User: What is the target, and where does the binder sit on it?
Target: MVEISKILYFDTLGLQNTENVVAAVKERIMKGDIEHVIVCSIAGRTALSIADAIKDFNVHICCVSGTASWQIHGYEWPLMRGKLRERLERLKVDIIERTPSTLSGDTIDYGLARYGWIPASWIVAETLELVDGYGLKTAVEGVLVATDSEIVPPYVKAISVAGTGSGANTAIVAKSTYSACMFSRDPDRRFQILEILAMPKYKKWHEAIDAGEFHIEETK
Starting binder: SRELERLMRRIRREARRGKMSPPRVNYFIDRVLYLRYGIRPPIGGYAEEGVVVTAESVRRLIEFLLVEYRDDEEVREALRLLKEILEELEQ

Predicted starting complex, target first:
């Protein structure tokens, strides 16, 4: 049997993409086979948008944010604060902010770079970024983090949402697994990207960073 | 390196034009480490709505990095420039 479905492609980066990703996620969960939605959202605004849009479905929602180790990059932790955090808690969104990622730059590999070491995890991350920039790497990272934290069970279908700088622009359906099982020889335990729901066509993310266009929000 | 020297000139220019803030200083620290060692901060692929960066958090970061990179004068030169800029913002 052949299944035909749509992929959203975004020509630019930015917050304007989020509403289309939210709509794509909502449409996809209507098929009834998704029990878990994982949103990689530092401050929680994207997670809140998705939670509001799908609150009438019986679907578990969790938000992956950065860990305390992100302070070595100059960020104050917790990254998710105030009224956004309170609203997410009222919507029963599980907040995951204490489980480090093996694909993150804040692991033991942070210190090894000055010795000329190129970690295997960075090769994996760079390879995933060739597909749609930072969003796919982070969407994959979010599935592993959510599973490793025991917030999402392993070996189930889940949606993972991420972006590139400001705004969501990436959504996938994946089979969850523990990071230790990412490359398992058992296909029932191996990480799988099952569908791509959205990704950017914009492929100049390194150039945007060099130009200062990939930015840290200056407002709280 | 030529890229780092170019970055330093960009930093000085933005400081003279009043374009610096603690988040902007943080951005330039990330660029220094990236250009020198390929180190990237973890935030790139989130549906980013911003992080909180303050003068205090950036000052603590610079002091930490001056120790971590005590044997790398190129990095230290850039960090000292950014430290001076941050101190001017705090006055």
């Amino acid at each position: 049997m052949v299944e035909i479905s749509k992929i959203l492609y975004f020509d630019t980066l930015g917050l304007q993409n989020t509403e289309n990703v939210v709509a794509a996620v909502k449409e996809r969960i209507m098929k009834g086979d998704i029990e878990h939605v994982i949103v990689c959202s530092i401050a929680g605004r994207t997670a809140l948008s998705i939670a509001d849009a799908i609150k009438d479905f019986n679907v578990h929602i969790c938000c992956v944010s950065g860990t305390a180790s992100w302070q070595i990059h100059g960020y104050e932790w917790p990254l998710m604060r105030g009224k956004l955090r309170e609203r997410l808690e009222r919507l029963k969104v599980d907040i995951i902010e204490r489980t480090p990622s093996t694909l993150s730059g804040d692991t033991i590999d942070y210190g090894l770079a000055r010795y000329g070491w190129i970690p295997a995890s960075w090769i994996v991350a760079e390879t995933l970024e060739l597909v749609d920039g930072y969003g796919l790497k982070t969407a994959v990272e979010g599935v592993l983090v959510a599973t490793d934290s025991e917030i999402v069970p392993p070996y189930v279908k889940a949606i993972s949402v991420a972006g590139t700088g400001s705004g969501a622009n990436t959504a996938i359906v994946a089979k969850s697994t523990y990071s230790a099982c990412m490359f398992s020889r058992d296909p029932d335990r191996r990480f799988q990207i099952l569908e791509i729901l959205a990704m950017p066509k914009y492929k100049k993310w390194h150039e945007a960073i060099d130009a200062g266009e990939f930015h840290i929000e200056e407002t709280k | 390196s030529r890229e780092l020297e170019r970055l330093m000139r960009r930093i000085r220019r933005e400081a003279r034009r009043g374009k610096m803030s603690p988040p902007r200083v943080n951005y330039f620290i990330d660029r220094v480490l990236y250009l020198r060692y390929g180190i990237r901060p973890p935030i790139g692929g989130y549906a980013e709505e911003g992080v909180v960066v303050t003068a205090e958090s950036v000052r603590r970061l610079i002091e930490f990095l001056l120790v971590e990179y005590r044997d790398d004068e190129e990095v230290r030169e850039a960090l000292r420039l950014l430290k001076e800029i941050l101190e001017e913002l705090e006055q």

Expert: The target is a pyruvate kinase C-terminal domain-containing protein from a Candidatus Bathyarchaeota archaeon, possibly just one domain of it. The site includes its S41–T46 and W70–E76 stretches, R114, and the region around D210. The binder, a 91-residue miniprotein, meets it with three helices and a long loop. Every structure and outcome here is a computational prediction, not a measurement.

User: What does L61R do in the binder's third helix?

Expert: It scores far above the start and becomes the incumbent. Like leucine, arginine lies against target H73 and G74, while binder S57 and F64 gain packing on target G74 and I72. The longer side chain may seat this helix better, though these modest changes hardly explain so large a gain.

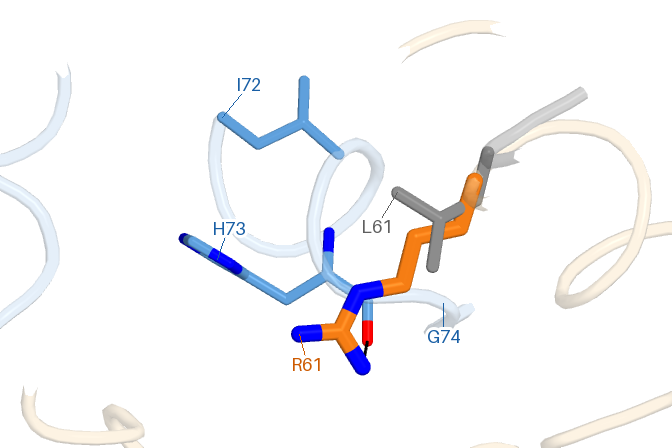
L61R near target I72, H73 and G74, with the old side chain gray, the new one orange and target residues blue. Here and below, any dashes link polar atoms that lie close in one sampled model; the text counts only contacts that most of the models share.

User: And Y34W and Y37F in the second helix, with loop I39F and third-helix Y69F?

Expert: This design scores below the incumbent. Binder W34 and F69 keep their predecessors' partners, target H206 and R114, and F39 adds R114. Binder F37, however, loses its packing on target A113 and R114, a possible cause.

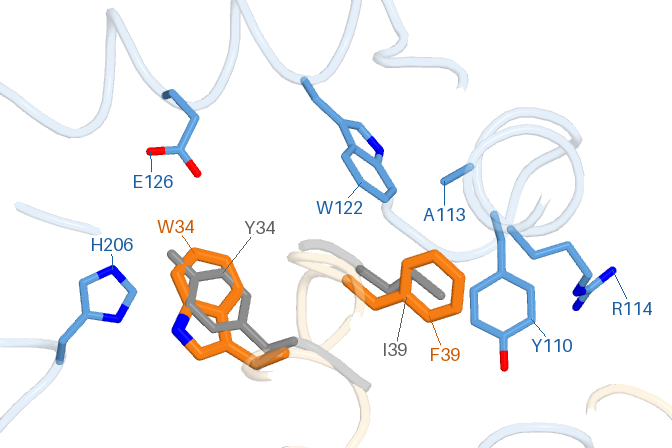
I39F and Y34W with target Y110, A113, R114, W122 and H206.

User: What about N26S and Y37M in the second helix, plus Y46F and E48R in the loop?

Expert: They score far below the incumbent. The shorter binder S26 loses the hydrogen bond to target H73's backbone, and M37 keeps target R114 but not A113. Binder F46 retains most of tyrosine's packing, while R48 gives up a backbone hydrogen bond to target G165. The cost may be shared.

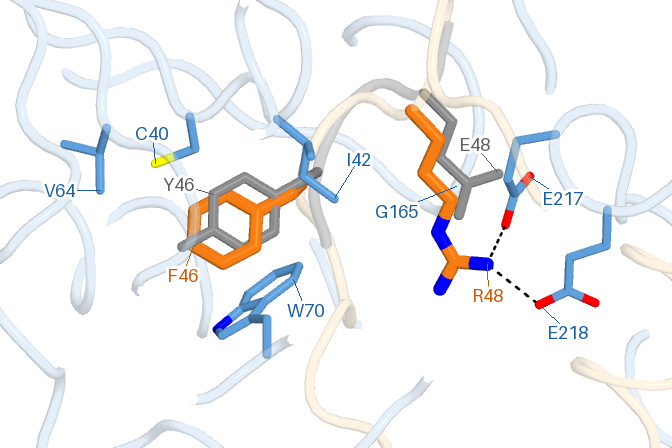
Y46F and E48R with target C40, I42, W70, G165 and E217.

User: Suppose second-helix P23E comes with loop G50H and V52R and third-helix L65Y?

Expert: The result scores far below the incumbent. Binder R52 trades valine's backbone hydrogen bond to target E76 for a salt bridge, and brings positive charge near target R81, which may repel it. Binder H50 only grazes the surface. New contacts from binder E23 to target E217, and from Y65 to target I72, H73 and Y110, do not compensate.

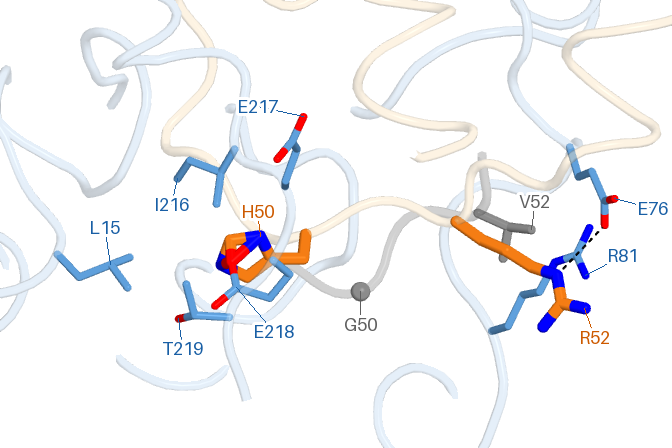
V52R and G50H with target E76, R81, I216 and E218.

User: How do Y37L and Y46L fare with S57G and E68R in the third helix?

Expert: Again the design scores far below the incumbent, and the binder shifts position. Both leucines lose most of the tyrosines' packing, and binder G57 lacks the hydroxyl that bonded to target G74's backbone. Binder R68 replaces a salt bridge to target R114 with like charges side by side. Any of these could contribute.

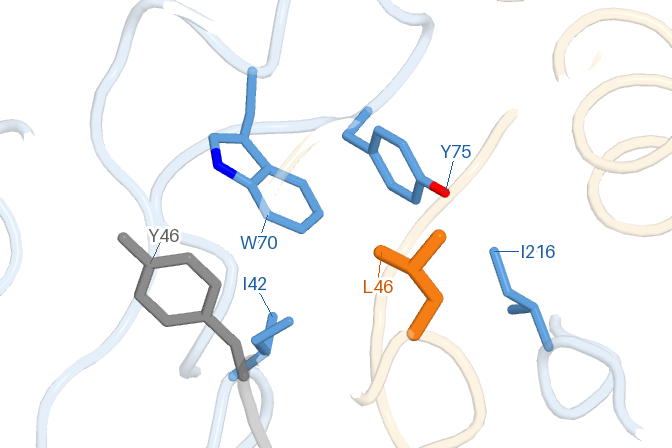
Y46L near target I42, W70, Y75 and I216, with the old binder laid onto the new pose.

User: What if E68R accompanies first-helix R10K, second-helix R31K and loop V52F?

Expert: That combination scores below the incumbent. Both lysines engage target D210, and binder F52 keeps valine's contacts while adding target T219. But binder R68 again faces target R114, and binder Y37 loses its packing there, so charge repulsion is a reasonable suspect.

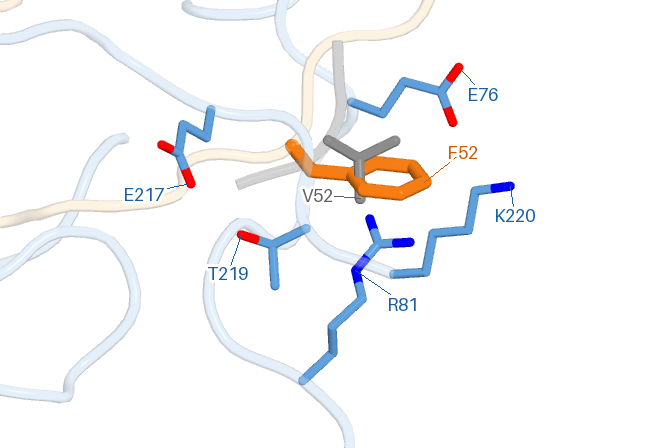
V52F with target E76, R81 and T219.

User: How about P23L and R61F, with G44A and E49D in the loop?

Expert: This scores about level with the incumbent, which stays. Binder L23 reaches target I216, A44 moves from target G165 to Y134 and T138, and D49 leaves target R45 for G165 and F214. Binder F61 packs on target I72 and H73, hinting that bulk may matter more than charge there.

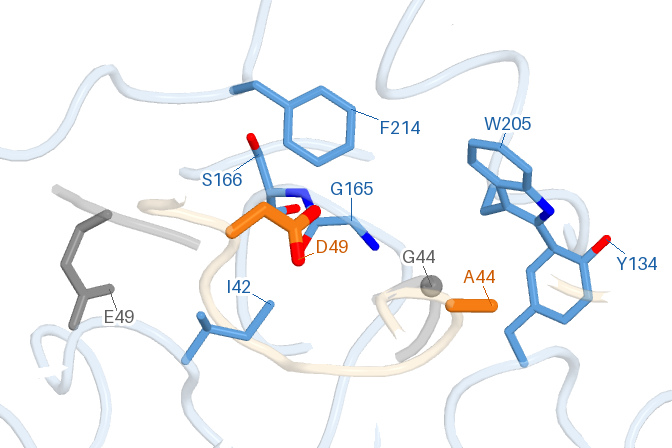
E49D and G44A near target Y134, G165 and F214, with the old binder laid onto the new pose.

User: And the loop replacements S21N and T54S?

Expert: The design roughly ties with the incumbent and is not kept. Binder position 21 has no lasting target contact either way. Binder S54 hydrogen-bonds to target E76, which threonine only brushed, without evident benefit.

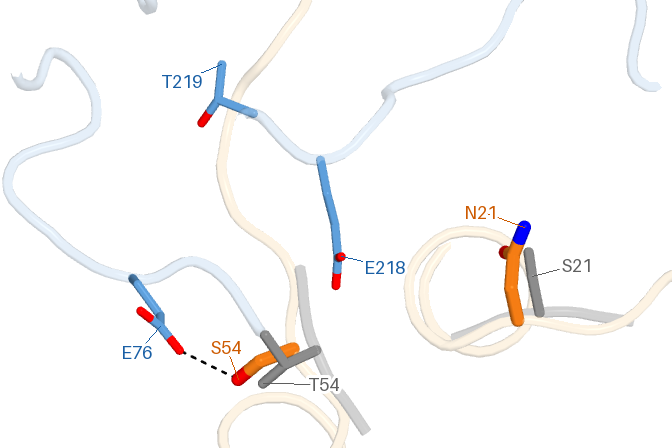
T54S and S21N, with target E76, E218 and T219.

User: What does A47P do alone in the long loop?

Expert: It scores on a par with the incumbent and is set aside. Alanine packed on target T46, whereas proline only skims target G165, S166 and I216. The loop seems to tolerate the more rigid residue.

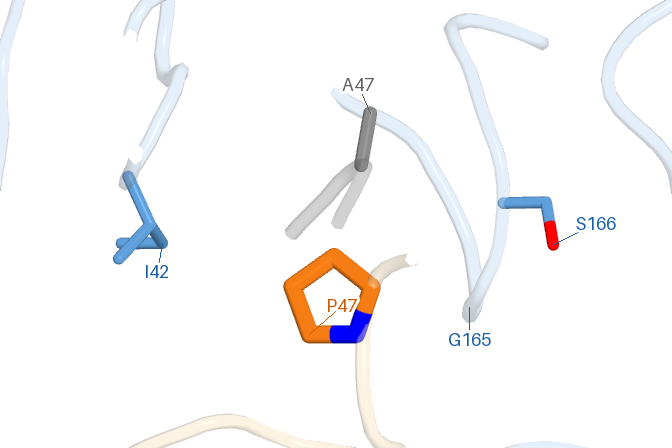
A47P near target I42, G165 and S166, with the old binder laid onto the new pose.

User: What about P23A with loop replacements P42V, I43G and E48D?

Expert: This design scores above the incumbent and takes its place. Binder D48 swaps a backbone bond to target G165 for hydrogen bonds to target S41 and the backbone of I42 through R45. Backbone NH groups at the start of a helix typically suit a carboxylate, so this may drive the gain, though it is not isolated. Binder A23 bonds to target E218, V42 adds target Y75 to W70 and H73, and G43 sheds isoleucine's packing.

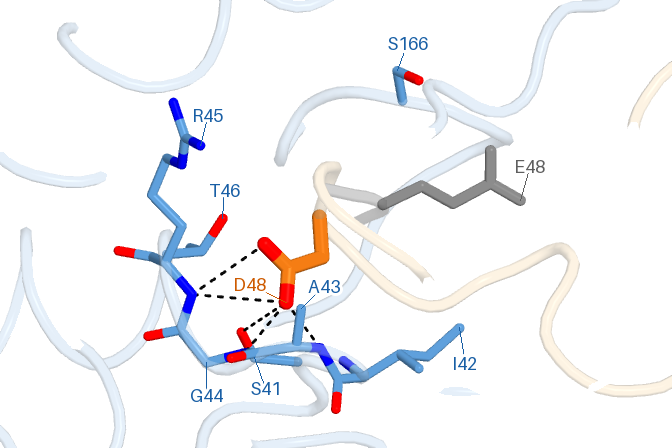
E48D with target S41, I42, A43, G44, R45 and T46.

User: And G45A with Y46G in that loop?

Expert: The pair scores about even with the new incumbent and is not adopted. Binder A45 trades a backbone bond to target G163 for packing on Y134. Binder G46 loses tyrosine's broad packing, including target I42 and W70. The contacts do not explain the tie, but that ring appears dispensable here.

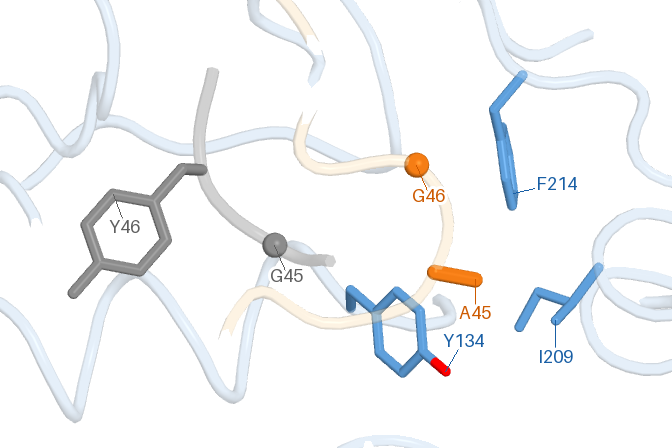
Y46G and G45A near target Y134, I209 and F214, with the old binder laid onto the new pose.

User: Does T54S matter by itself?

Expert: It scores much the same as the incumbent, so threonine stays. Either hydroxyl bonds to target E76, suggesting that the methyl group adds little.

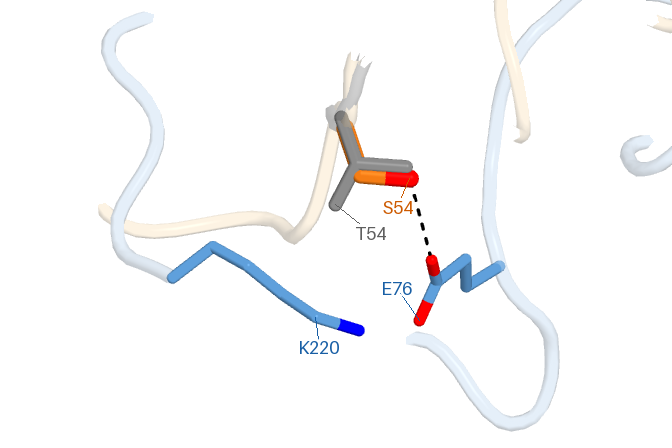
T54S with target E76 and K220.

User: What happens when A47P joins D48E?

Expert: Together they score above the incumbent, and both are carried forward. Binder E48 keeps aspartate's hydrogen bonds and extends them to target T46. Binder P47 gives up alanine's backbone bonds to target C40 and T46 and packs on Y75, while binder Y46 moves toward target I216. Proline may position the longer glutamate, but it was neutral in an earlier loop, and neither replacement is isolated in this one.

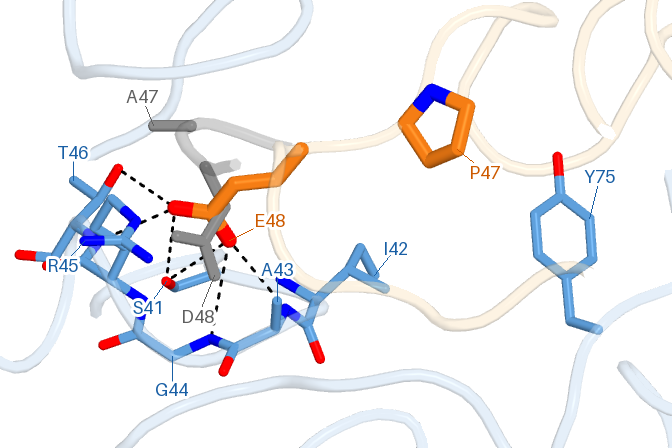
D48E and A47P with target S41 through T46 and Y75.

User: And S21N on its own?

Expert: It scores level with the incumbent and is left out. Neither serine nor asparagine at this binder loop position holds a contact with the target, which fits the tie.

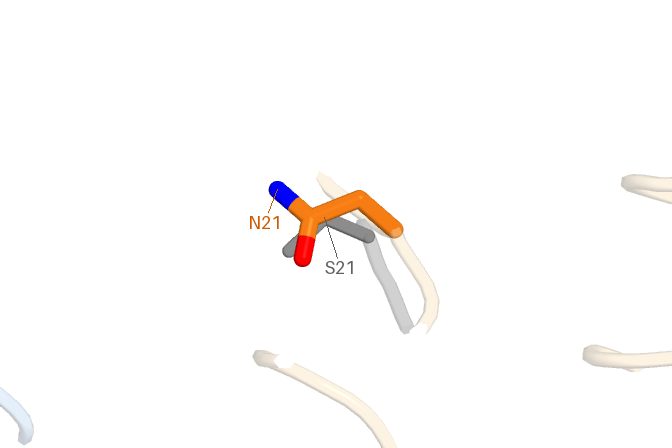
S21N, with no target residue close enough to be drawn.

User: How does second-helix R31F fare with loop V42T, Y46E and E49D?

Expert: The design scores below the incumbent. Binder F31 exchanges a salt bridge with target D210 for packing on W205 and H206. Binder T42 bonds to target H73 but loses Y75 and D106, and E46 puts charge against hydrophobic target F214 and I216. These changes may outweigh binder D49's new salt bridge with target R45.

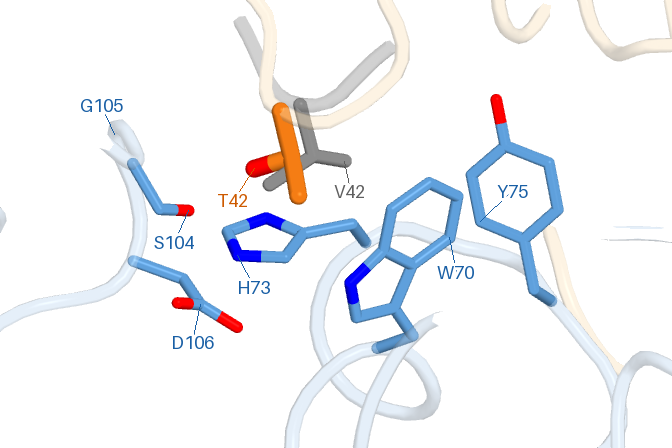
V42T with target W70, H73, Y75 and D106.

User: Which design is best overall?

Expert: It is the one carrying P23A, P42V, I43G, A47P and L61R, with position 48 back at glutamate. It scores far above the start, and its interface is predicted with confidence.
Final binder: SRELERLMRRIRREARRGKMSPARVNYFIDRVLYLRYGIRPVGGGYPEEGVVVTAESVRRRIEFLLVEYRDDEEVREALRLLKEILEELEQ

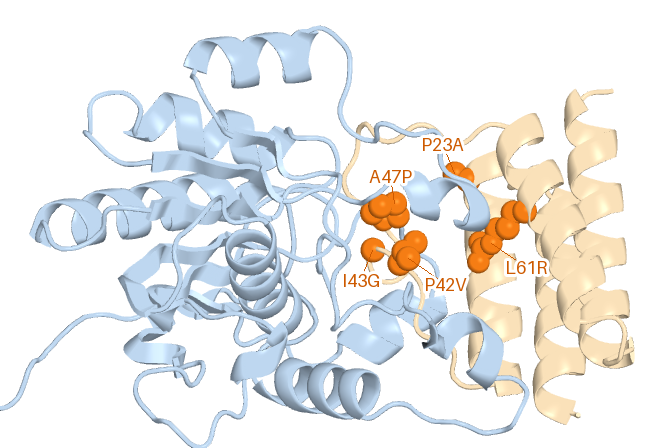
The final complex, target pale blue and binder pale orange, with side chains that differ from the start as orange spheres.

User: So what does this target want from a binder?

Expert: The predictions favor arginine at binder position 61, against target H73 and G74, the only improvement traced to a single replacement. Phenylalanine may also serve. They favor a carboxylate at binder 48 bonded to the target's S41–T46 stretch, in a loop with V42, G43 and P47, where valine and proline rest on target aromatics.

Evidence from combined replacements supports keeping binder Y37 and E68 at target R114, N26 and S57 bonded to the target's H73–G74 backbone, V52 at target E76, and a positive residue at 31 for target D210. Binder positions 21 and 54 tolerate small polar swaps, and 46 can lose its ring in at least one setting. The predictions caution against positive charge facing target R114 or R81, and against negative charge on target F214 and I216.